# Side-chain substitutions in a minibinder against PilT

The target was the bacterial type IV pili twitching motility protein PilT, an ATPase that powers pilus retraction; the sequence used may cover only one domain. The site consisted of helices and neighbouring loops toward its C-terminal end, faced mainly by the strands of an 87-residue minibinder.

Target sequence: MQLSFVLQAVITQSLLPRIGGGRVPAVEVMVVTPAIRALIREDKVHQIYSAIQAGGKYGMQTMNMSLASLYLKRLITIEDAMRRSPDPNELSELIARQQMQAPARKGF

Starting binder: GDDGKPPEIKSIEVDSAEEGFEKVKPYEVKKVVPLLDMNNPERPYLVLVFARDKDGNKVKRIFKFKSEEEAKELVKKAEELKAAQQQ

All structures and effects described here were computed, and none was confirmed by experiment. Each variant was built on and compared with the reference, meaning the best design up to that point, initially the starting binder.

## 1. Ile9→Thr

Predicted binding was reduced. In the binder's first strand, Ile9 had rested against target Met82, and the variant could not be placed reliably. A smaller, more polar side chain probably made a poorer partner for methionine.

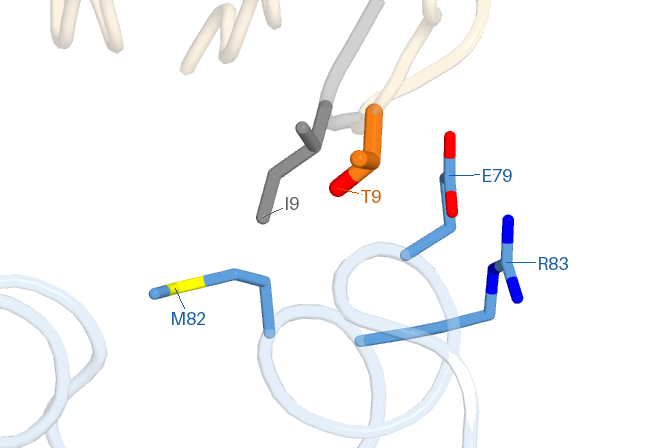
Ile9→Thr near target Glu79, Met82 and Arg83, with the old side chain gray, the new one orange and target residues blue, as in all close-ups. These views use one predicted model apiece and draw its polar contacts as dashes; the discussion ignores those that don't recur across predictions.

## 2. Asp37→Phe

This substitution sharply reduced predicted binding. Asp37, in a binder loop, had formed a hydrogen bond with target Tyr71. The variant's position was uncertain, but phenylalanine cannot make that bond, and its ring may also have crowded the loop.

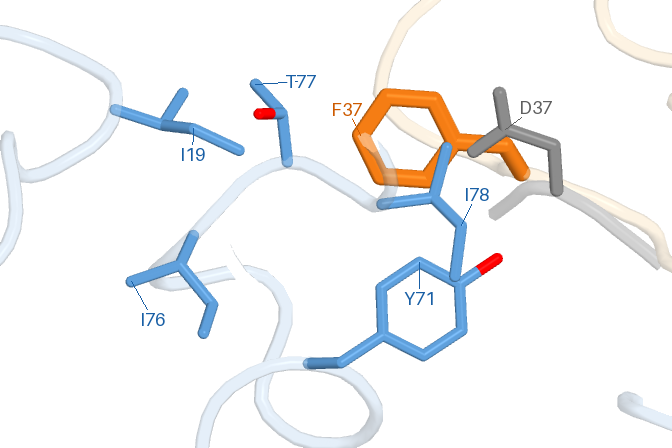
Asp37→Phe beside target Ile19, Tyr71, Ile76, Thr77 and Ile78.

## 3. Lys31→Leu

Predicted binding was essentially unchanged, and the reference stayed. Lys31, in the binder's second strand, had touched target Asn89 and formed a salt bridge with target Glu93. Leucine touched both without the charge pairing, while binder Ile9 gained contact with target Arg83. The salt bridge appeared dispensable.

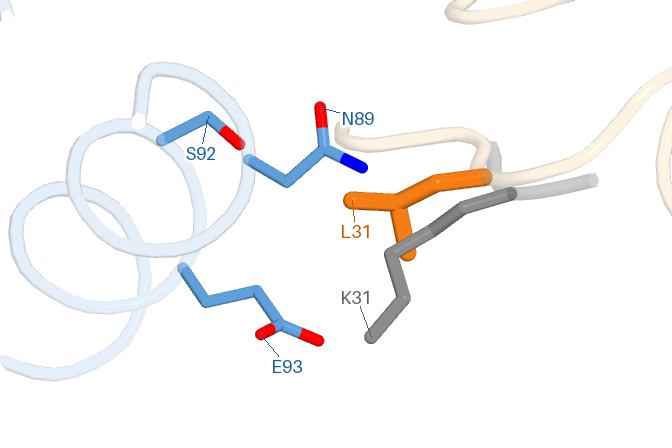
Lys31→Leu with target Asn89, Ser92 and Glu93.

## 4. Leu48→Arg

A large reduction in predicted binding followed. Leu48, in the binder's third strand, had lain against target Met82, and no dependable arrangement emerged with arginine. A long, charged side chain was probably hard to accommodate in this nonpolar contact.

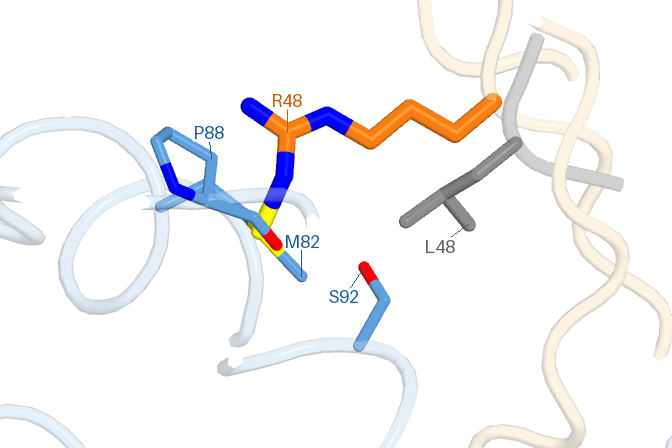
Leu48→Arg facing target Met82, Pro88 and Ser92.

## 5. Leu46→Phe

The variant showed reduced predicted binding. Leu46, also in the binder's third strand, had met target Ile78, whereas the phenylalanine version had no well-defined placement. Both side chains are hydrophobic, so size or shape was the likelier problem.

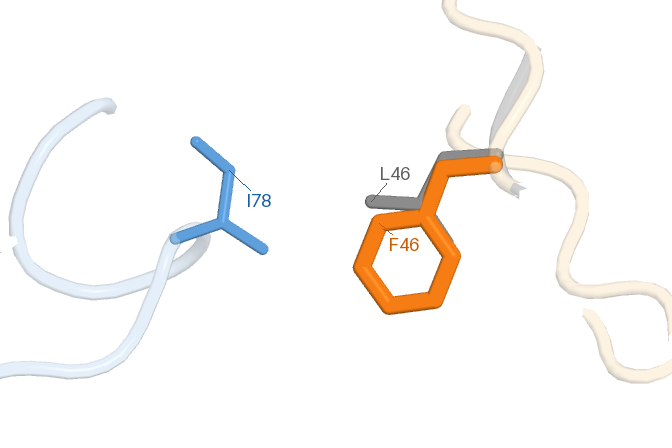
Leu46→Phe next to target Ile78.

## 6. Leu35→Ala

Predicted binding was greatly reduced. From the binder's second strand, Leu35 had nestled against Ile95 and Ala96 of a target helix. How the variant would sit was unclear, but trimming leucine to a methyl group presumably gave up much of that hydrophobic packing.

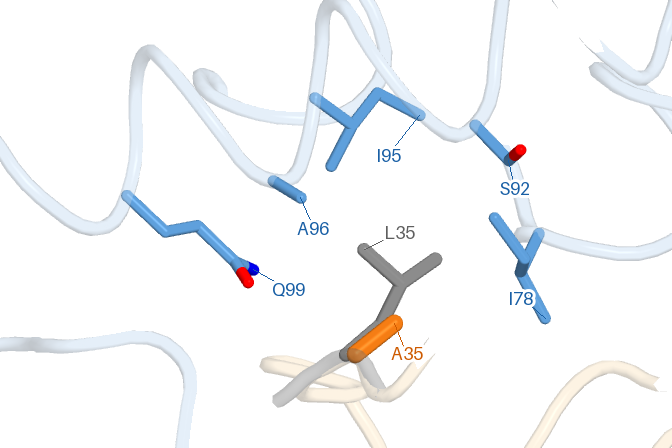
Leu35→Ala laid onto the earlier design's pose, with target Ile78, Ser92, Ile95, Ala96 and Gln99.

## 7. Leu48→Tyr

Tyrosine reduced predicted binding by a wide margin. The binder's leucine had contacted target Met82, and the variant yielded no trustworthy arrangement. Together with the arginine result, this suggested little tolerance here for larger side chains with polar ends.

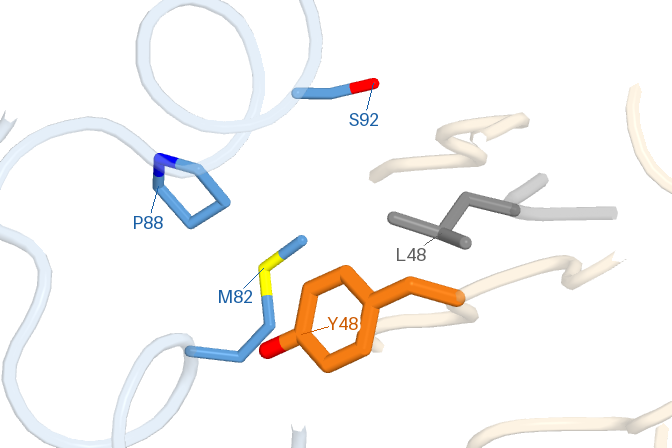
Leu48→Tyr facing target Met82, Pro88 and Ser92.

## 8. Val33→Tyr

Predicted binding improved, and this variant became the reference. Val33, in the binder's second strand, had touched only target Ser92. Tyrosine kept that contact and reached target Glu93, lying against it and donating a hydrogen bond, while binder Lys31 lost its salt bridge to the same glutamate. The added surface and hydrogen bond apparently outweighed that loss.

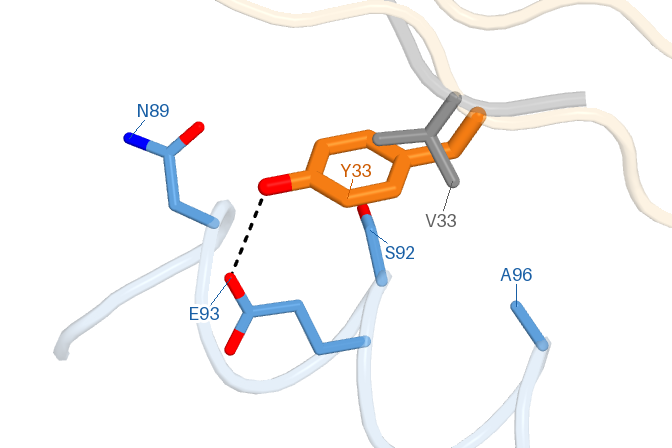
Val33→Tyr over target Asn89, Ser92, Glu93 and Ala96.

## 9. Asn39→His

Here predicted binding was strongly reduced. Asn39, in a binder loop, had fitted against target Ile19 and Arg74; histidine retained only Ile19. The hydrogen bond from binder Tyr33 to target Glu93 also disappeared, hinting that the bulkier ring shifted the wider interface.

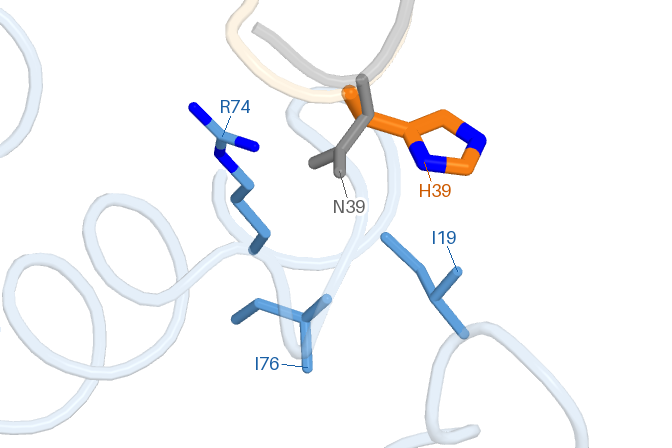
Asn39→His among target Ile19, Arg74 and Ile76.

## 10. Phe50→Tyr

The result was a steep reduction in predicted binding. Phe50, in the binder's third strand, had covered target Pro88, Asn89 and Ser92, and the variant could not be positioned with any certainty. Tyrosine adds only a hydroxyl, which may have lacked room or a hydrogen-bonding partner.

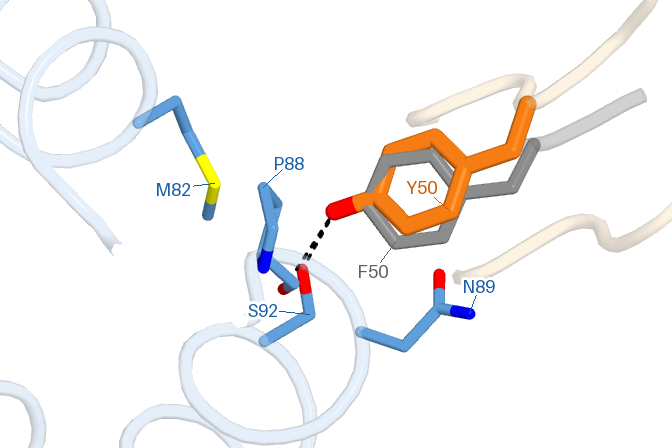
Phe50→Tyr against target Met82, Pro88, Asn89 and Ser92.

## 11. Glu68→Lys

Reversing this charge improved predicted binding, and Lys68 joined Tyr33 in the reference. The position, in the binder's second helix, touched target Phe108 both before and after. No new interaction appeared, so the contacts did not explain the gain.

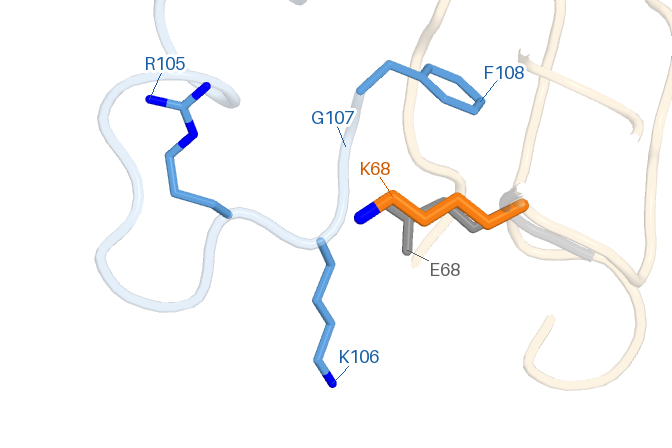
Glu68→Lys near target Arg105, Lys106, Gly107 and Phe108.

## 12. Pro34→Phe

Predicted binding was much reduced. Pro34, in the binder's second strand, had sat against target Phe108, whereas phenylalanine merely grazed target Ala96. Binder Tyr45, Lys68 and Ala71 lost Phe108 too. The compact proline seemed to help shape a pocket for the target's terminal ring, which the larger residue may have obstructed.

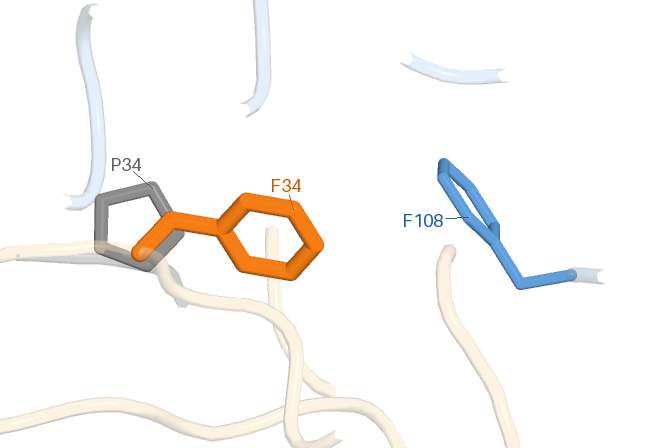
Pro34→Phe with target Phe108.

## 13. Met38→Glu

This left predicted binding about unchanged, and the substitution was not kept. Met38, in a binder loop, had leaned on target Arg74. Glutamate preserved the contact and added a salt bridge, while binder Phe50 picked up target Ser92. The new charge pair may only have offset the cost of shedding water.

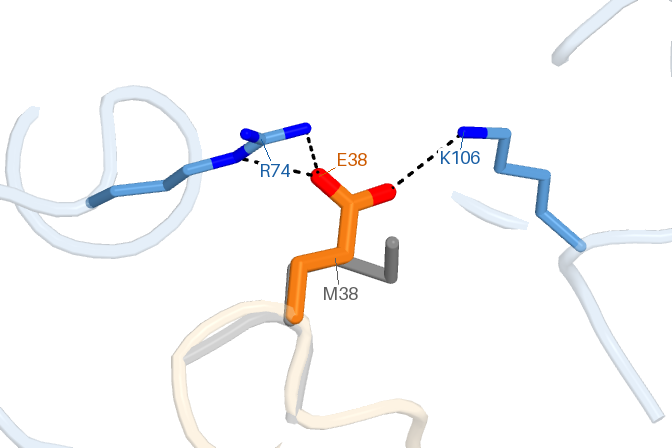
Met38→Glu beside target Arg74 and Lys106.

## 14. Lys31→Gln

Predicted binding held steady, so lysine remained. In this reference, binder Lys31 only brushed target Asn89. Glutamine formed a hydrogen bond with it, and binder Leu36 gained contact with target Arg105. As with leucine earlier, the identity of this side chain seemed to matter little.

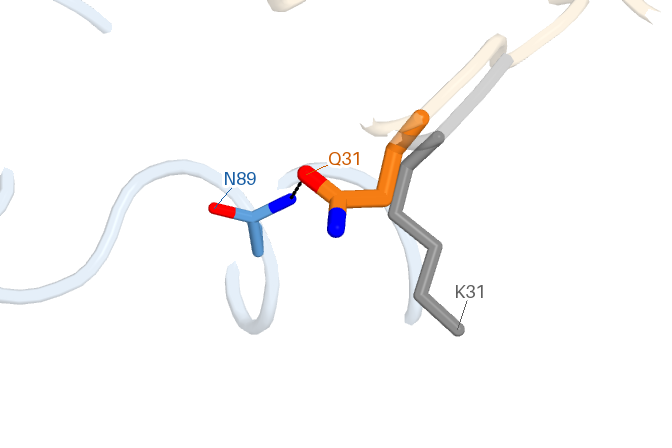
Lys31→Gln next to target Asn89.

## 15. Leu35→Arg

Arginine markedly reduced predicted binding. Binder Leu35 had packed against target Ile95 and Ala96, and the variant lacked a reliable placement. With both a small and a long, charged replacement faring poorly, the patch appeared to need a hydrophobic side chain of about leucine's size.

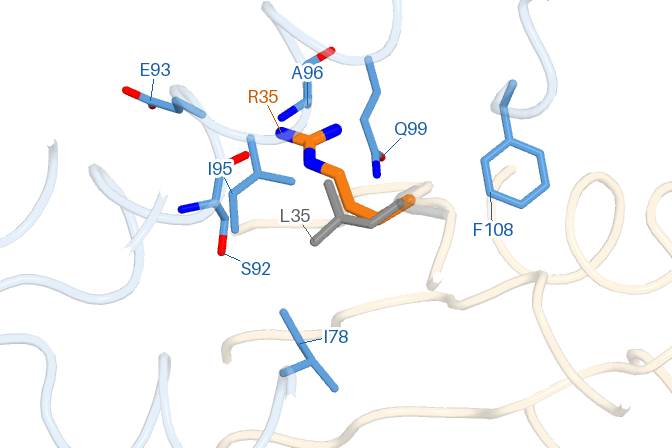
Leu35→Arg laid onto the earlier design's pose, with target Ile78, Ser92, Glu93, Ile95, Ala96, Gln99 and Phe108.

## 16. Lys60→Leu

The substitution improved predicted binding and was carried into the reference. Lys60, in the binder's fourth strand, had touched target Pro88; leucine met target Met82 instead. Binder Pro7 took up the Pro88 contact, and binder Phe50 gained target Ser92. Leucine plausibly extended the hydrophobic cluster that binder Ile9 and Leu48 formed around the methionine.

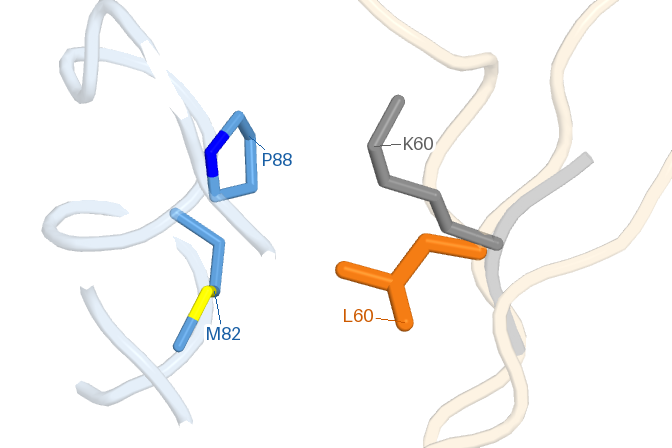
Lys60→Leu near target Met82 and Pro88.

## 17. Met38→Glu

On the updated reference, predicted binding was unchanged, and methionine was retained. Binder Met38 had touched target Arg74, while glutamate formed salt bridges with both it and target Lys106. Binder Leu36 gained contact with that lysine but lost target Phe108 and its backbone hydrogen bond to target Tyr71, and binder Tyr33 lost target Asn89. These gains and losses may have cancelled.

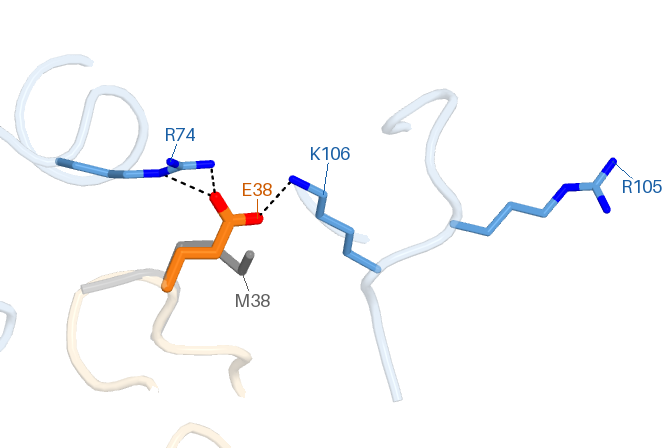
Met38→Glu with target Arg74, Arg105 and Lys106.

## The resulting design

The best design overall was variant 16, carrying Val33→Tyr/Lys60→Leu/Glu68→Lys. Its predicted binding was greatly improved over the start, and its interface was modelled with confidence.

Final binder: GDDGKPPEIKSIEVDSAEEGFEKVKPYEVKKVYPLLDMNNPERPYLVLVFARDKDGNKVLRIFKFKSKEEAKELVKKAEELKAAQQQ

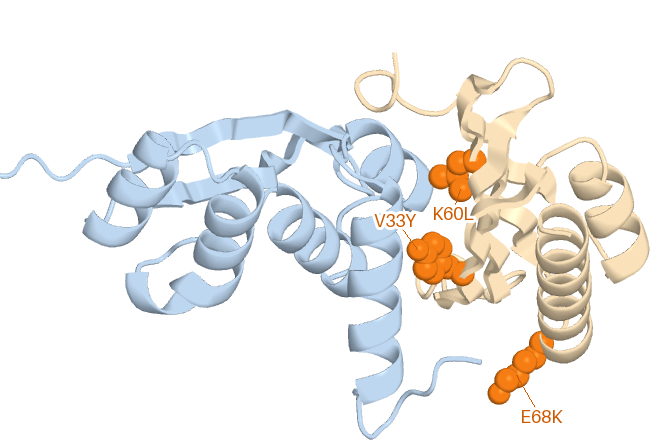
The whole final complex, with the target pale blue, the binder pale orange and side chains that differ from the start as orange spheres.

## What PilT wants from a binder

The predictions favored a closely fitted hydrophobic core: binder Ile9, Leu48 and Leu60 around target Met82, binder Leu46 on target Ile78, binder Leu35 on target Ile95 and Ala96, and binder Phe50 over target Pro88, Asn89 and Ser92. They also favored keeping binder Pro34, which held target Phe108 together with binder Tyr45, Lys68, Ala71 and Lys72. Lysine was preferred to glutamate at binder position 68 for no evident reason.

Around that core, the predictions favored tyrosine at binder position 33, long enough to hydrogen-bond with target Asn89 and Glu93, and the small polar binder residues Asp37 and Asn39 near target Tyr71 and Arg74. The final model also had hydrogen bonds from the backbone of binder Leu36 to target Tyr71 and Gln99, and polar contacts from binder Ser11 and Lys64 to target Glu79, none tested directly.

The changes to avoid, by these predictions, were shrinking core side chains, adding charge or hydroxyls to them, and introducing bulkier rings at binder positions 34, 37, 39, 46 or 48. Binder positions 31 and 38 tolerated the substitutions tried, but extra hydrogen bonds or salt bridges there brought no predicted gain.